Substitutions in a minibinder against Carrier domain-containing protein

The target was Carrier domain-containing protein, with the sequence: MTSDTTGVATVEEQGRSAPAADSATVLADLTRMLRSTLEEYGLEDAEITLGTTFHDDLEMESIDLVALSGTMREHYGDRVNFAAFIADLELDEIIALTVGELVDYIVASLRATES

The starting minibinder had the sequence: SPYPSLAEYEAMFEEIKAQLKEFLKNMPTEEEAEELIRKAAELLKEVKAKAKAEDDEDARALAFLILVVIFALDEVLYKVKKANNQ

Modelled complex:
């Protein structure tokens, strides 16, 4: 008579953290996404900092917005609403928009959804 | 000039931006979002051509505004498609 007692429940915990909600991490991730898009147009060497403007510095017309939009959606999911961000800006704010302002919006949005 | 005036293009842009705000309040159908994107893309093409042909800084600024709004509309379309696919 064999005594088989097997009751070990296997718990697979894979710790998956949300994208970090600090400015430096968001800038690094956004820079990677922007640089990937810019590489298709030969602009991969562009300097990207918080003060970089989308209009004057990155010449956004050369960016494939569909590809960038897709990459951002995969990374941030529904925690960030870029359409609402843009819709609330005045026209002069959009013209002067910097990478840093987008970073700040993303950080704020990620912190708002941490609960 | 063979192009509409900058003011005429600005009015067309303001209509598109107003429709974006409406889409944020009342989710559009996929077809409605795609049509507004096509309208915005057509406007962008015309404004870019004017900006280049006339070396017009104000038209270049308007082209950038349209491009940013197209980016926002693409997010709306994505959300509509996601909702339709459940």
């Amino acid at each position: 008579m064999t005594s088989d007692t097997t009751g070990v429940a296997t718990v697979e915990e894979q710790g998956r953290s949300a994208p970090a909600a600090d400015s430096a991490t968001v800038l690094a991730d956004l820079t990677r996404m922007l640089r990937s898009t810019l590489e298709e147009y030969g602009l991969e060497d562009a300097e990207i900092t918080l003060g970089t403007t989308f209009h004057d510095d990155l010449e956004m017309e050369s960016i494939d917005l569909v590809a960038l939009s897709g990459t951002m959606r995969e990374h941030y999911g529904d925690r960030v609403n870029f359409a609402a961000f843009i819709a609330d800006l005045e026209l002069d704010e959009i013209i002067a928009l910097t990478v840093g302002e987008l970073v700040d919006y993303i950080v704020a949005s990620l912190r708002a959804t941490e609960s | 000039s063979p192009y509409p005036s900058l003011a005429e293009y600005e009015a067309m842009f303001e209509e598109i931006k107003a429709q974006l705000k409406e889409f944020l309040k009342n989710m559009p159908t996929e077809e409605e979002a795609e049509e507004l994107i096509r309208k915005a893309a057509e406007l962008l093409k015309e404004v870019k051509a004017k900006a280049k042909a006339e070396d017009d800084e104000d038209a270049r600024a308007l082209a950038f505004l349209i491009l940013v709004v197209i980016f926002a509309l693409d997010e709306v379309l994505y959300k509509v498609k996601k909702a339709n696919n459940q």

All structures and binding changes described here were predicted by a computational model, and none was observed in an experiment.

The first variant, F to A at position 71, was predicted to improve binding greatly. On the binder's third helix, F71 had rested against target L65, S69, M72 and F82. Alanine kept the contact with target L65 and reached V66, as did binder D74. The ring was probably too bulky for this spot, and a methyl group may have let the helix settle more comfortably. This variant became the parent sequence.

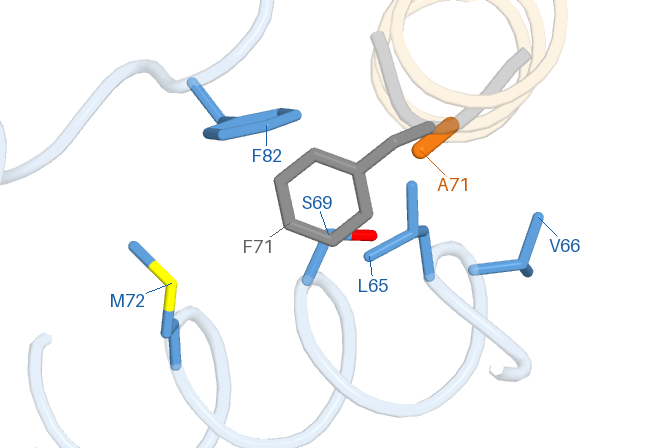
F to A at position 71, with the old side chain gray, the new one orange and target L65, V66, S69, M72 and F82 blue. Each close-up shows one of several predicted models, with close polar atoms joined by dashes; a bond that most other predictions lack is treated as absent in the text.

The computed verdict on F to L at position 64 was sharply reduced binding. Binder F64, also on the third helix, had nestled among target F54, H55, M60, E61, I94 and I95. The variant could not be placed reliably on the target. Leucine is hydrophobic too, so this site seemed to need the size or flat face of the ring.

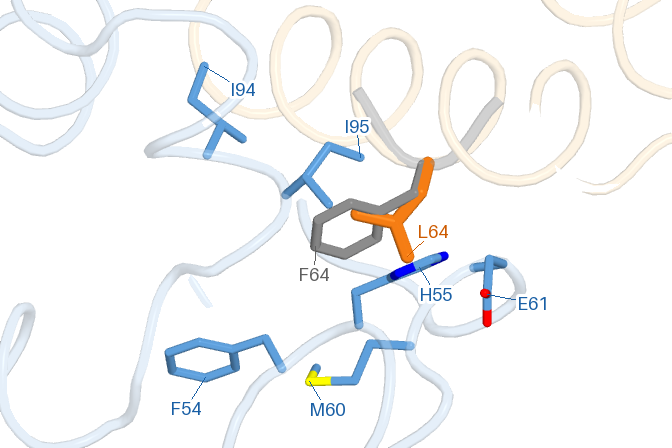
F to L at position 64, overlaid on the parent pose, with target F54, H55, M60, E61, I94 and I95.

The modeled complex suggested that K to R at position 82 left binding about the same. Near the end of the third helix, either side chain formed a salt bridge with target D78, although binder K79 lost its own bridge to that residue. Either positive group apparently served, and the parent sequence was kept.

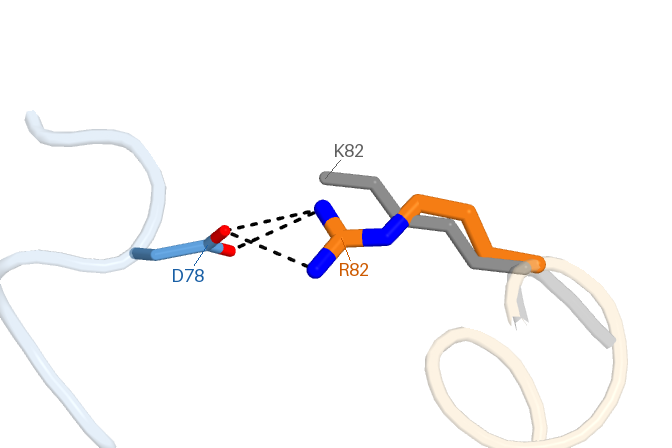
K to R at position 82, beside target D78.

Together, F to Y at position 13 and R to K at position 60 disfavored binding in the prediction. On the first helix, F13 had leaned on target L91, whereas tyrosine only grazed I94. Binder E14 and K17 also lost contact with L91, and K17 traded its hydrogen bond to the target A87 backbone for a simple contact. Position 60 stayed peripheral. The added hydroxyl may have unsettled a nonpolar patch, but neither substitution was tested alone.

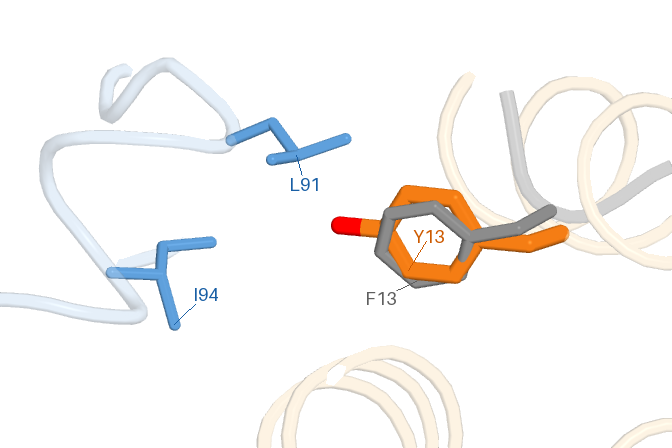
F to Y at position 13, with target L91 and I94.

When E to M at position 14 was combined with V to D at position 69, predicted binding went down steeply. Binder E14 had touched target L91, and V69 had lain at the edge of target I86. No dependable complex emerged for the variant. A charge in place of valine could have been costly near this hydrophobic surface or within the binder's own fold, though the methionine may have contributed.

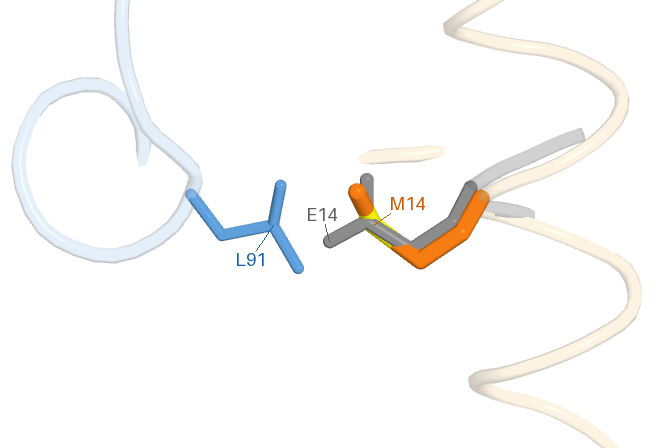
E to M at position 14, overlaid on the parent pose, beside target L91.

In this model, K to M at position 17 with A to K at position 61 appeared to leave the binder better at binding. K17 had hydrogen-bonded to the backbone of target A87 and L89, while methionine only brushed L91 and I94. On the third helix, K61 made firmer contact with target I95 than alanine had, plausibly through its long aliphatic stem. Farther along, binder D74 gained a salt bridge with target R73, and binder E75 a hydrogen bond to the target F82 backbone, while the first helix shed some contacts. Credit belonged to the pair, and both entered the parent sequence.

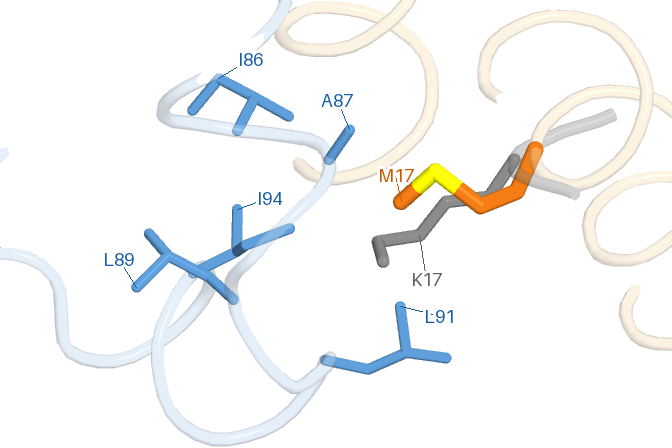
K to M at position 17, with target I86, A87, L89, L91 and I94.

The prediction for L to F at position 65 was a probable wash. Binder L65, on the third helix, had sat against target L91, I94 and I95. Phenylalanine exchanged I95 for target E90, and binder F13 lost its contact with L91 as other contacts formed nearby. Gains and losses may have balanced, and leucine stayed.

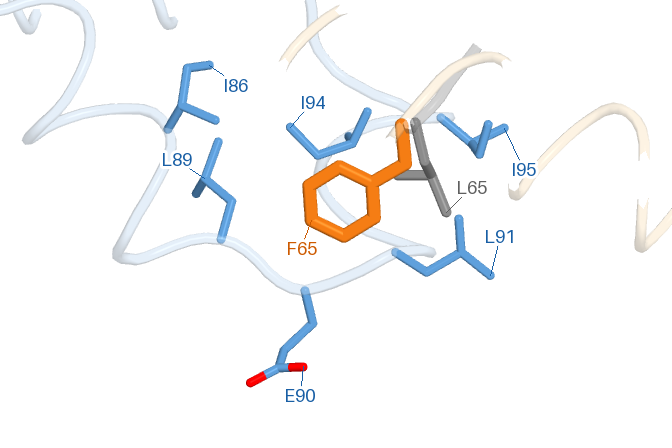
L to F at position 65, with target E90, L91, I94 and I95 among the residues shown.

For F to D at position 64 with K to M at position 79, the model's verdict was greatly reduced binding. The variant had no trustworthy bound arrangement. Binder K79 had only skimmed target V80 and N81, whereas F64 had occupied the largely hydrophobic site around target F54 and I94. Aspartate there was the likelier cause, since even leucine had been poorly tolerated.

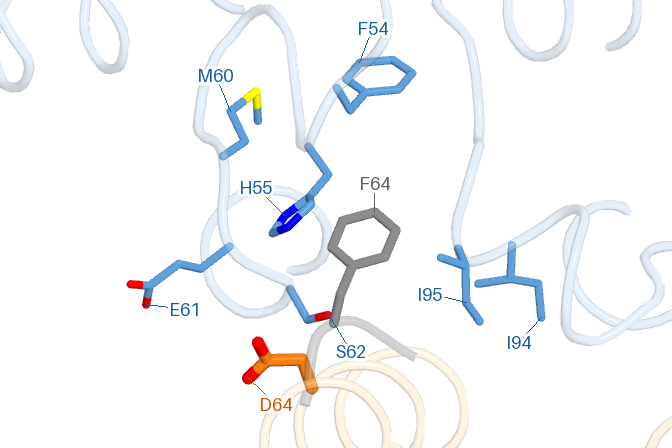
F to D at position 64, with target F54, H55, M60, E61, S62, I94 and I95.

Modeling suggested that F to R at position 13 loosened binding severely relative to the parent sequence. Phenylalanine had covered target L91, and with arginine the binder's placement became uncertain. A flexible, charged side chain was presumably a poor partner for that leucine, which agreed with the decline in the variant carrying tyrosine.

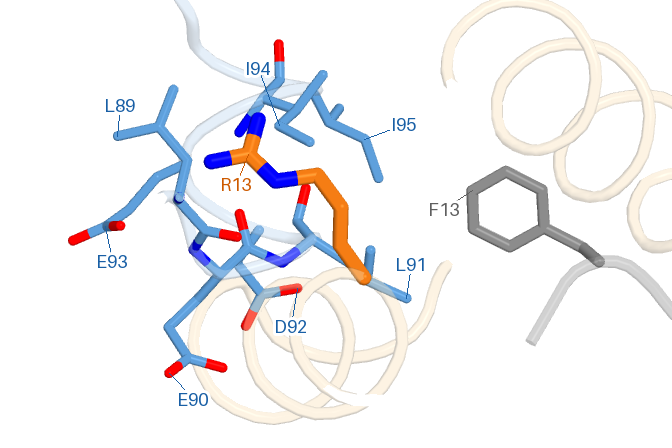
F to R at position 13, overlaid on the parent pose, with target residues L89 through I95.

Within the binding region, L to M at position 65 was computed to disfavor binding. Methionine held on to target L91 and I94 but lost I95. Binder E75 gave up its contacts with target N81 and F82 and replaced binder D74 as the salt-bridge partner of target R73. These shifts did not clearly explain the result, as phenylalanine had lost I95 without penalty.

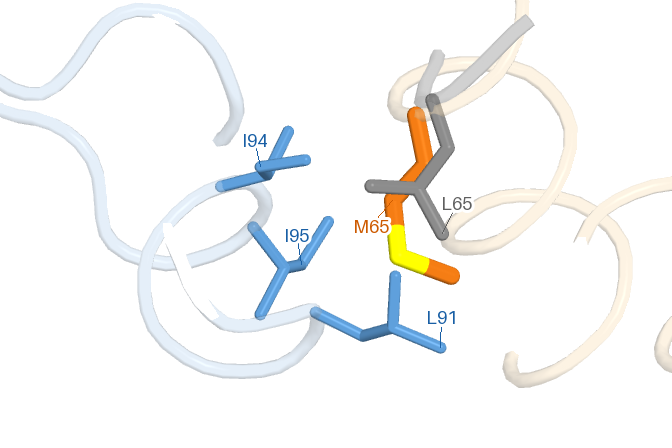
L to M at position 65, with target L91, I94 and I95.

With R to N at position 60, predicted binding stayed put. Both side chains made only glancing contact with target H55 and E61, so the positive charge seemed to contribute little. A salt bridge appeared between binder K79 and target D78 without evident benefit, and the substitution was not carried forward.

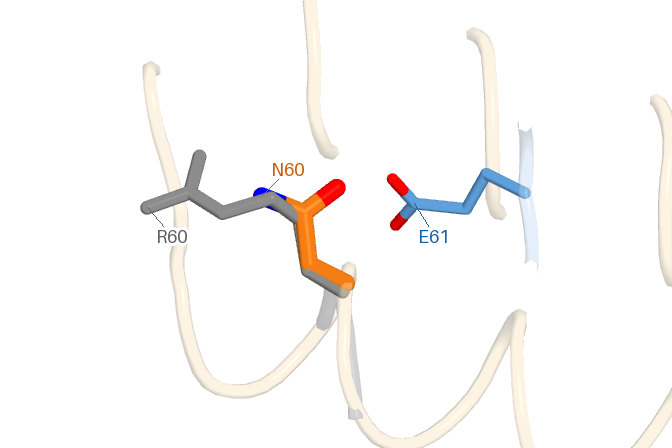
R to N at position 60, beside target E61.

In the model, Y to D at position 78 left the binder no better or worse at binding. Late in the third helix, tyrosine had lain against target R73, and aspartate formed a salt bridge with it instead. Exposed ion pairs compete with water, which may explain the even exchange. The parent sequence kept tyrosine.

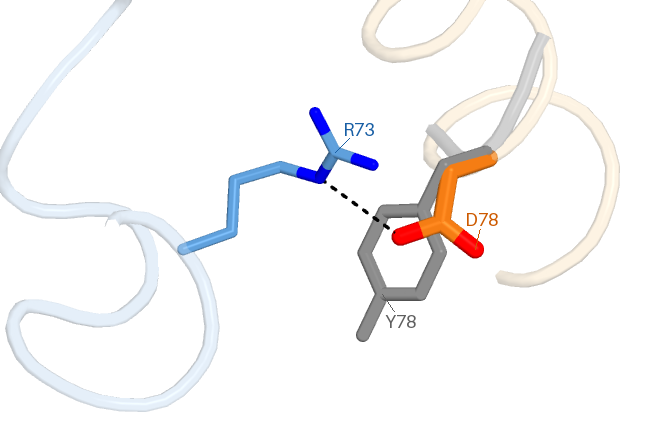
Y to D at position 78, beside target R73.

A to V at position 72 was predicted to be a large impairment. Alanine had faced target A83 from the third helix. Valine also reached F82 and I86, but binder K21 and L24 lost their contacts with target A87 and A83, respectively. The branched side chain may have wedged the first helix away from the target, so more local contact did not mean a better fit.

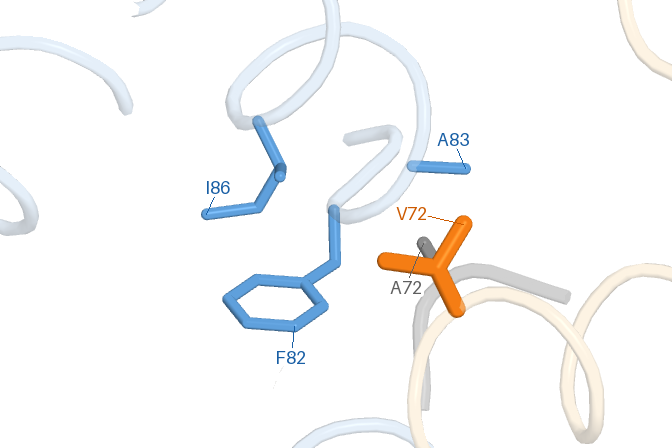
A to V at position 72, with target F82, A83 and I86.

The computed verdict on L to E at position 67 was improved binding. Leucine had contacted target L65 from the third helix. Glutamate lay along target E61 and S62, hydrogen-bonding to both the backbone and side chain of S62. This put two negative charges close together, but binder K48, on the second helix, gained a salt bridge with E61, and binder I70 met S62. The new polar network probably outweighed the repulsion and the contacts lost by binder D74 and E75. This variant became the parent sequence.

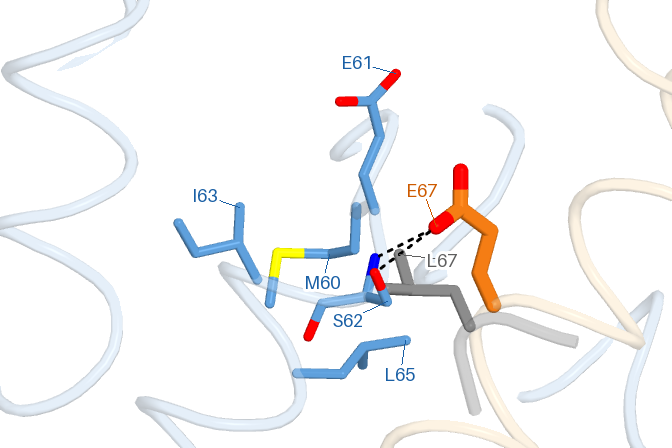
L to E at position 67, with target M60, E61, S62, I63 and L65.

The modeled complex indicated that K to Y at position 21 did not appreciably change binding. Both side chains touched target A87 from the first helix, suggesting that this small contact required neither a charge nor a ring. Lysine was retained.

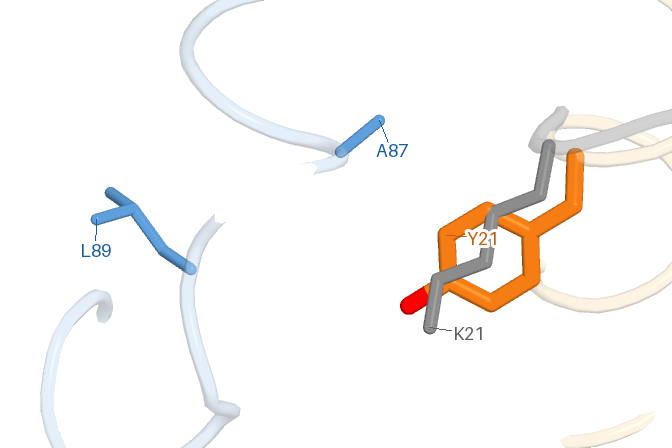
K to Y at position 21, with target A87 and L89.

On the third helix, D to L at position 74 with E to T at position 75 strongly disfavored binding in the model. Leucine preserved the contact of D74 with target V66. Threonine still touched target A83 but lacked glutamate's hydrogen bond to S69 and salt bridge with R73. Binder E67 and I70 also lost interactions with target S62. The contacts pointed toward position 75, although the pair did not isolate it.

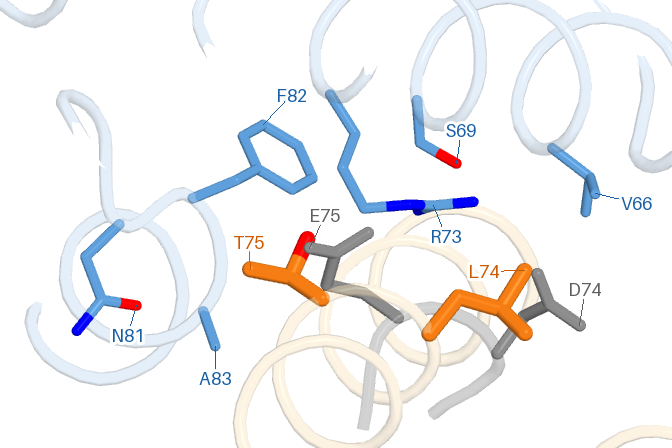
E to T at position 75 and D to L at position 74, with target V66, S69, R73, N81, F82 and A83.

When A to L at position 71 was made alongside E to D at position 75, expected binding fell sharply. Leucine contacted target S69 instead of V66, as the original phenylalanine had. Aspartate kept the negative charge but, being shorter, lost the bonds to target S69 and R73, though binder D74 picked up a bridge to R73. The bonds from binder K48 and E67 to target E61 and S62 also disappeared. Crowding at 71 and insufficient reach at 75 were both plausible causes.

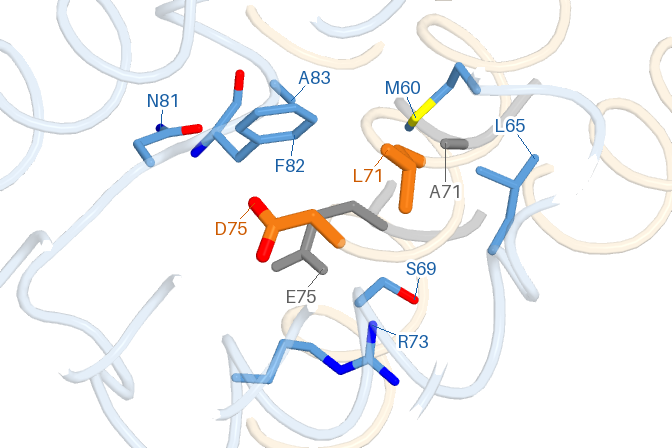
A to L at position 71 and E to D at position 75, with target residues including L65, S69, R73 and F82.

In this model, M to V at position 17 with E to R at position 67 appeared to leave the binder worse at binding. M17 had by now settled against target I86, whereas valine made no lasting contact. Arginine exchanged the hydrogen bonds to target S62 for bonds to the backbone of M60 and I63, and binder E75 lost its hydrogen bond to target S69. A positive charge near target E61 might have looked attractive, but it formed no salt bridge. Either substitution could have been responsible.

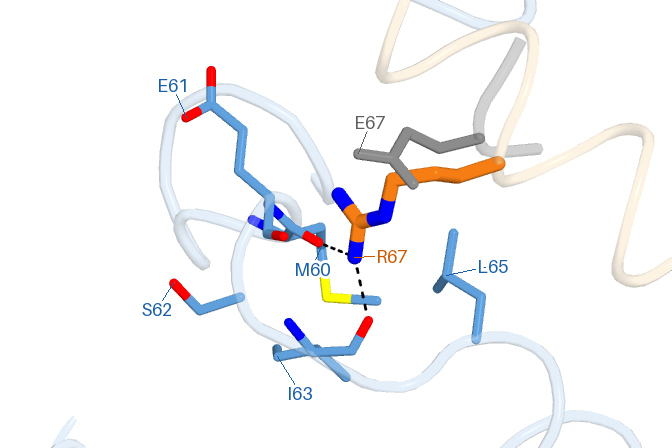
E to R at position 67, with target M60, E61, S62, I63 and L65.

L to S at position 65 was modeled as a probable wash. Of leucine's partners, target L91, I94 and I95, serine kept only I94. Binder E10, M17 and L20 gained contacts with target L91, I94 and A87, respectively, so the first helix may have compensated. The parent sequence was unchanged.

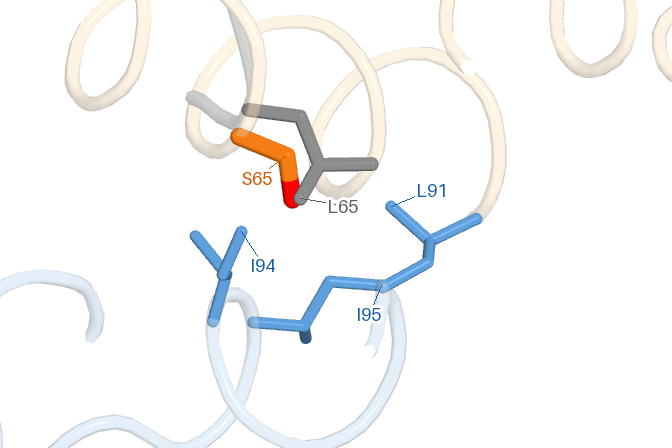
L to S at position 65, with target L91, I94 and I95.

The best design overall carried M17, K61, E67 and A71, and was predicted to bind far better than the start. Its sequence was: SPYPSLAEYEAMFEEIMAQLKEFLKNMPTEEEAEELIRKAAELLKEVKAKAKAEDDEDARKLAFLIEVVIAALDEVLYKVKKANNQ

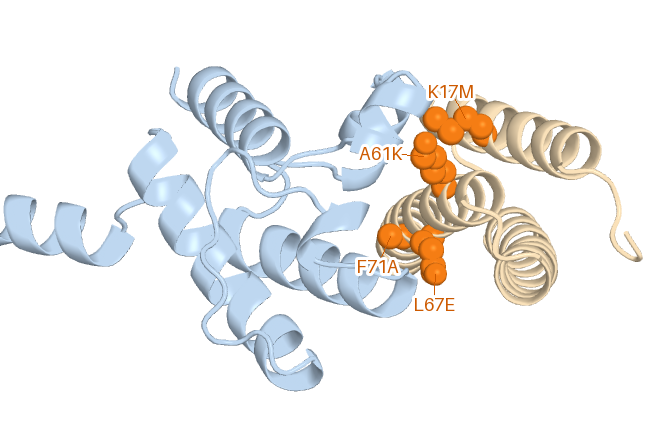
The whole final complex, with the target pale blue, the binder pale orange and side chains that differ from the start as orange spheres.

The predictions favored a binder whose third helix carried most of the interface, supported by the first. Its hydrophobic anchors were phenylalanine at 64, against target F54, H55, I94 and I95, and phenylalanine at 13, against target L91. Alanine suited the apparently tight space at 71 and 72. On either side, the model preferred glutamate: at 67 for target S62, with binder K48 bridging to target E61, and probably at 75 for target S69 and R73. Binder M17 and K61 were favored as a pair.

Binder positions 21, 60, 78 and 82 tolerated the single substitutions tried, and 65 accepted phenylalanine or serine but not methionine. The predictions argued against adding bulk at 71 or 72, removing the ring at 64 and placing a charge at 13. Less certainly, because the evidence came from paired substitutions, they also disfavored a charge at 69 and a shorter side chain at 75.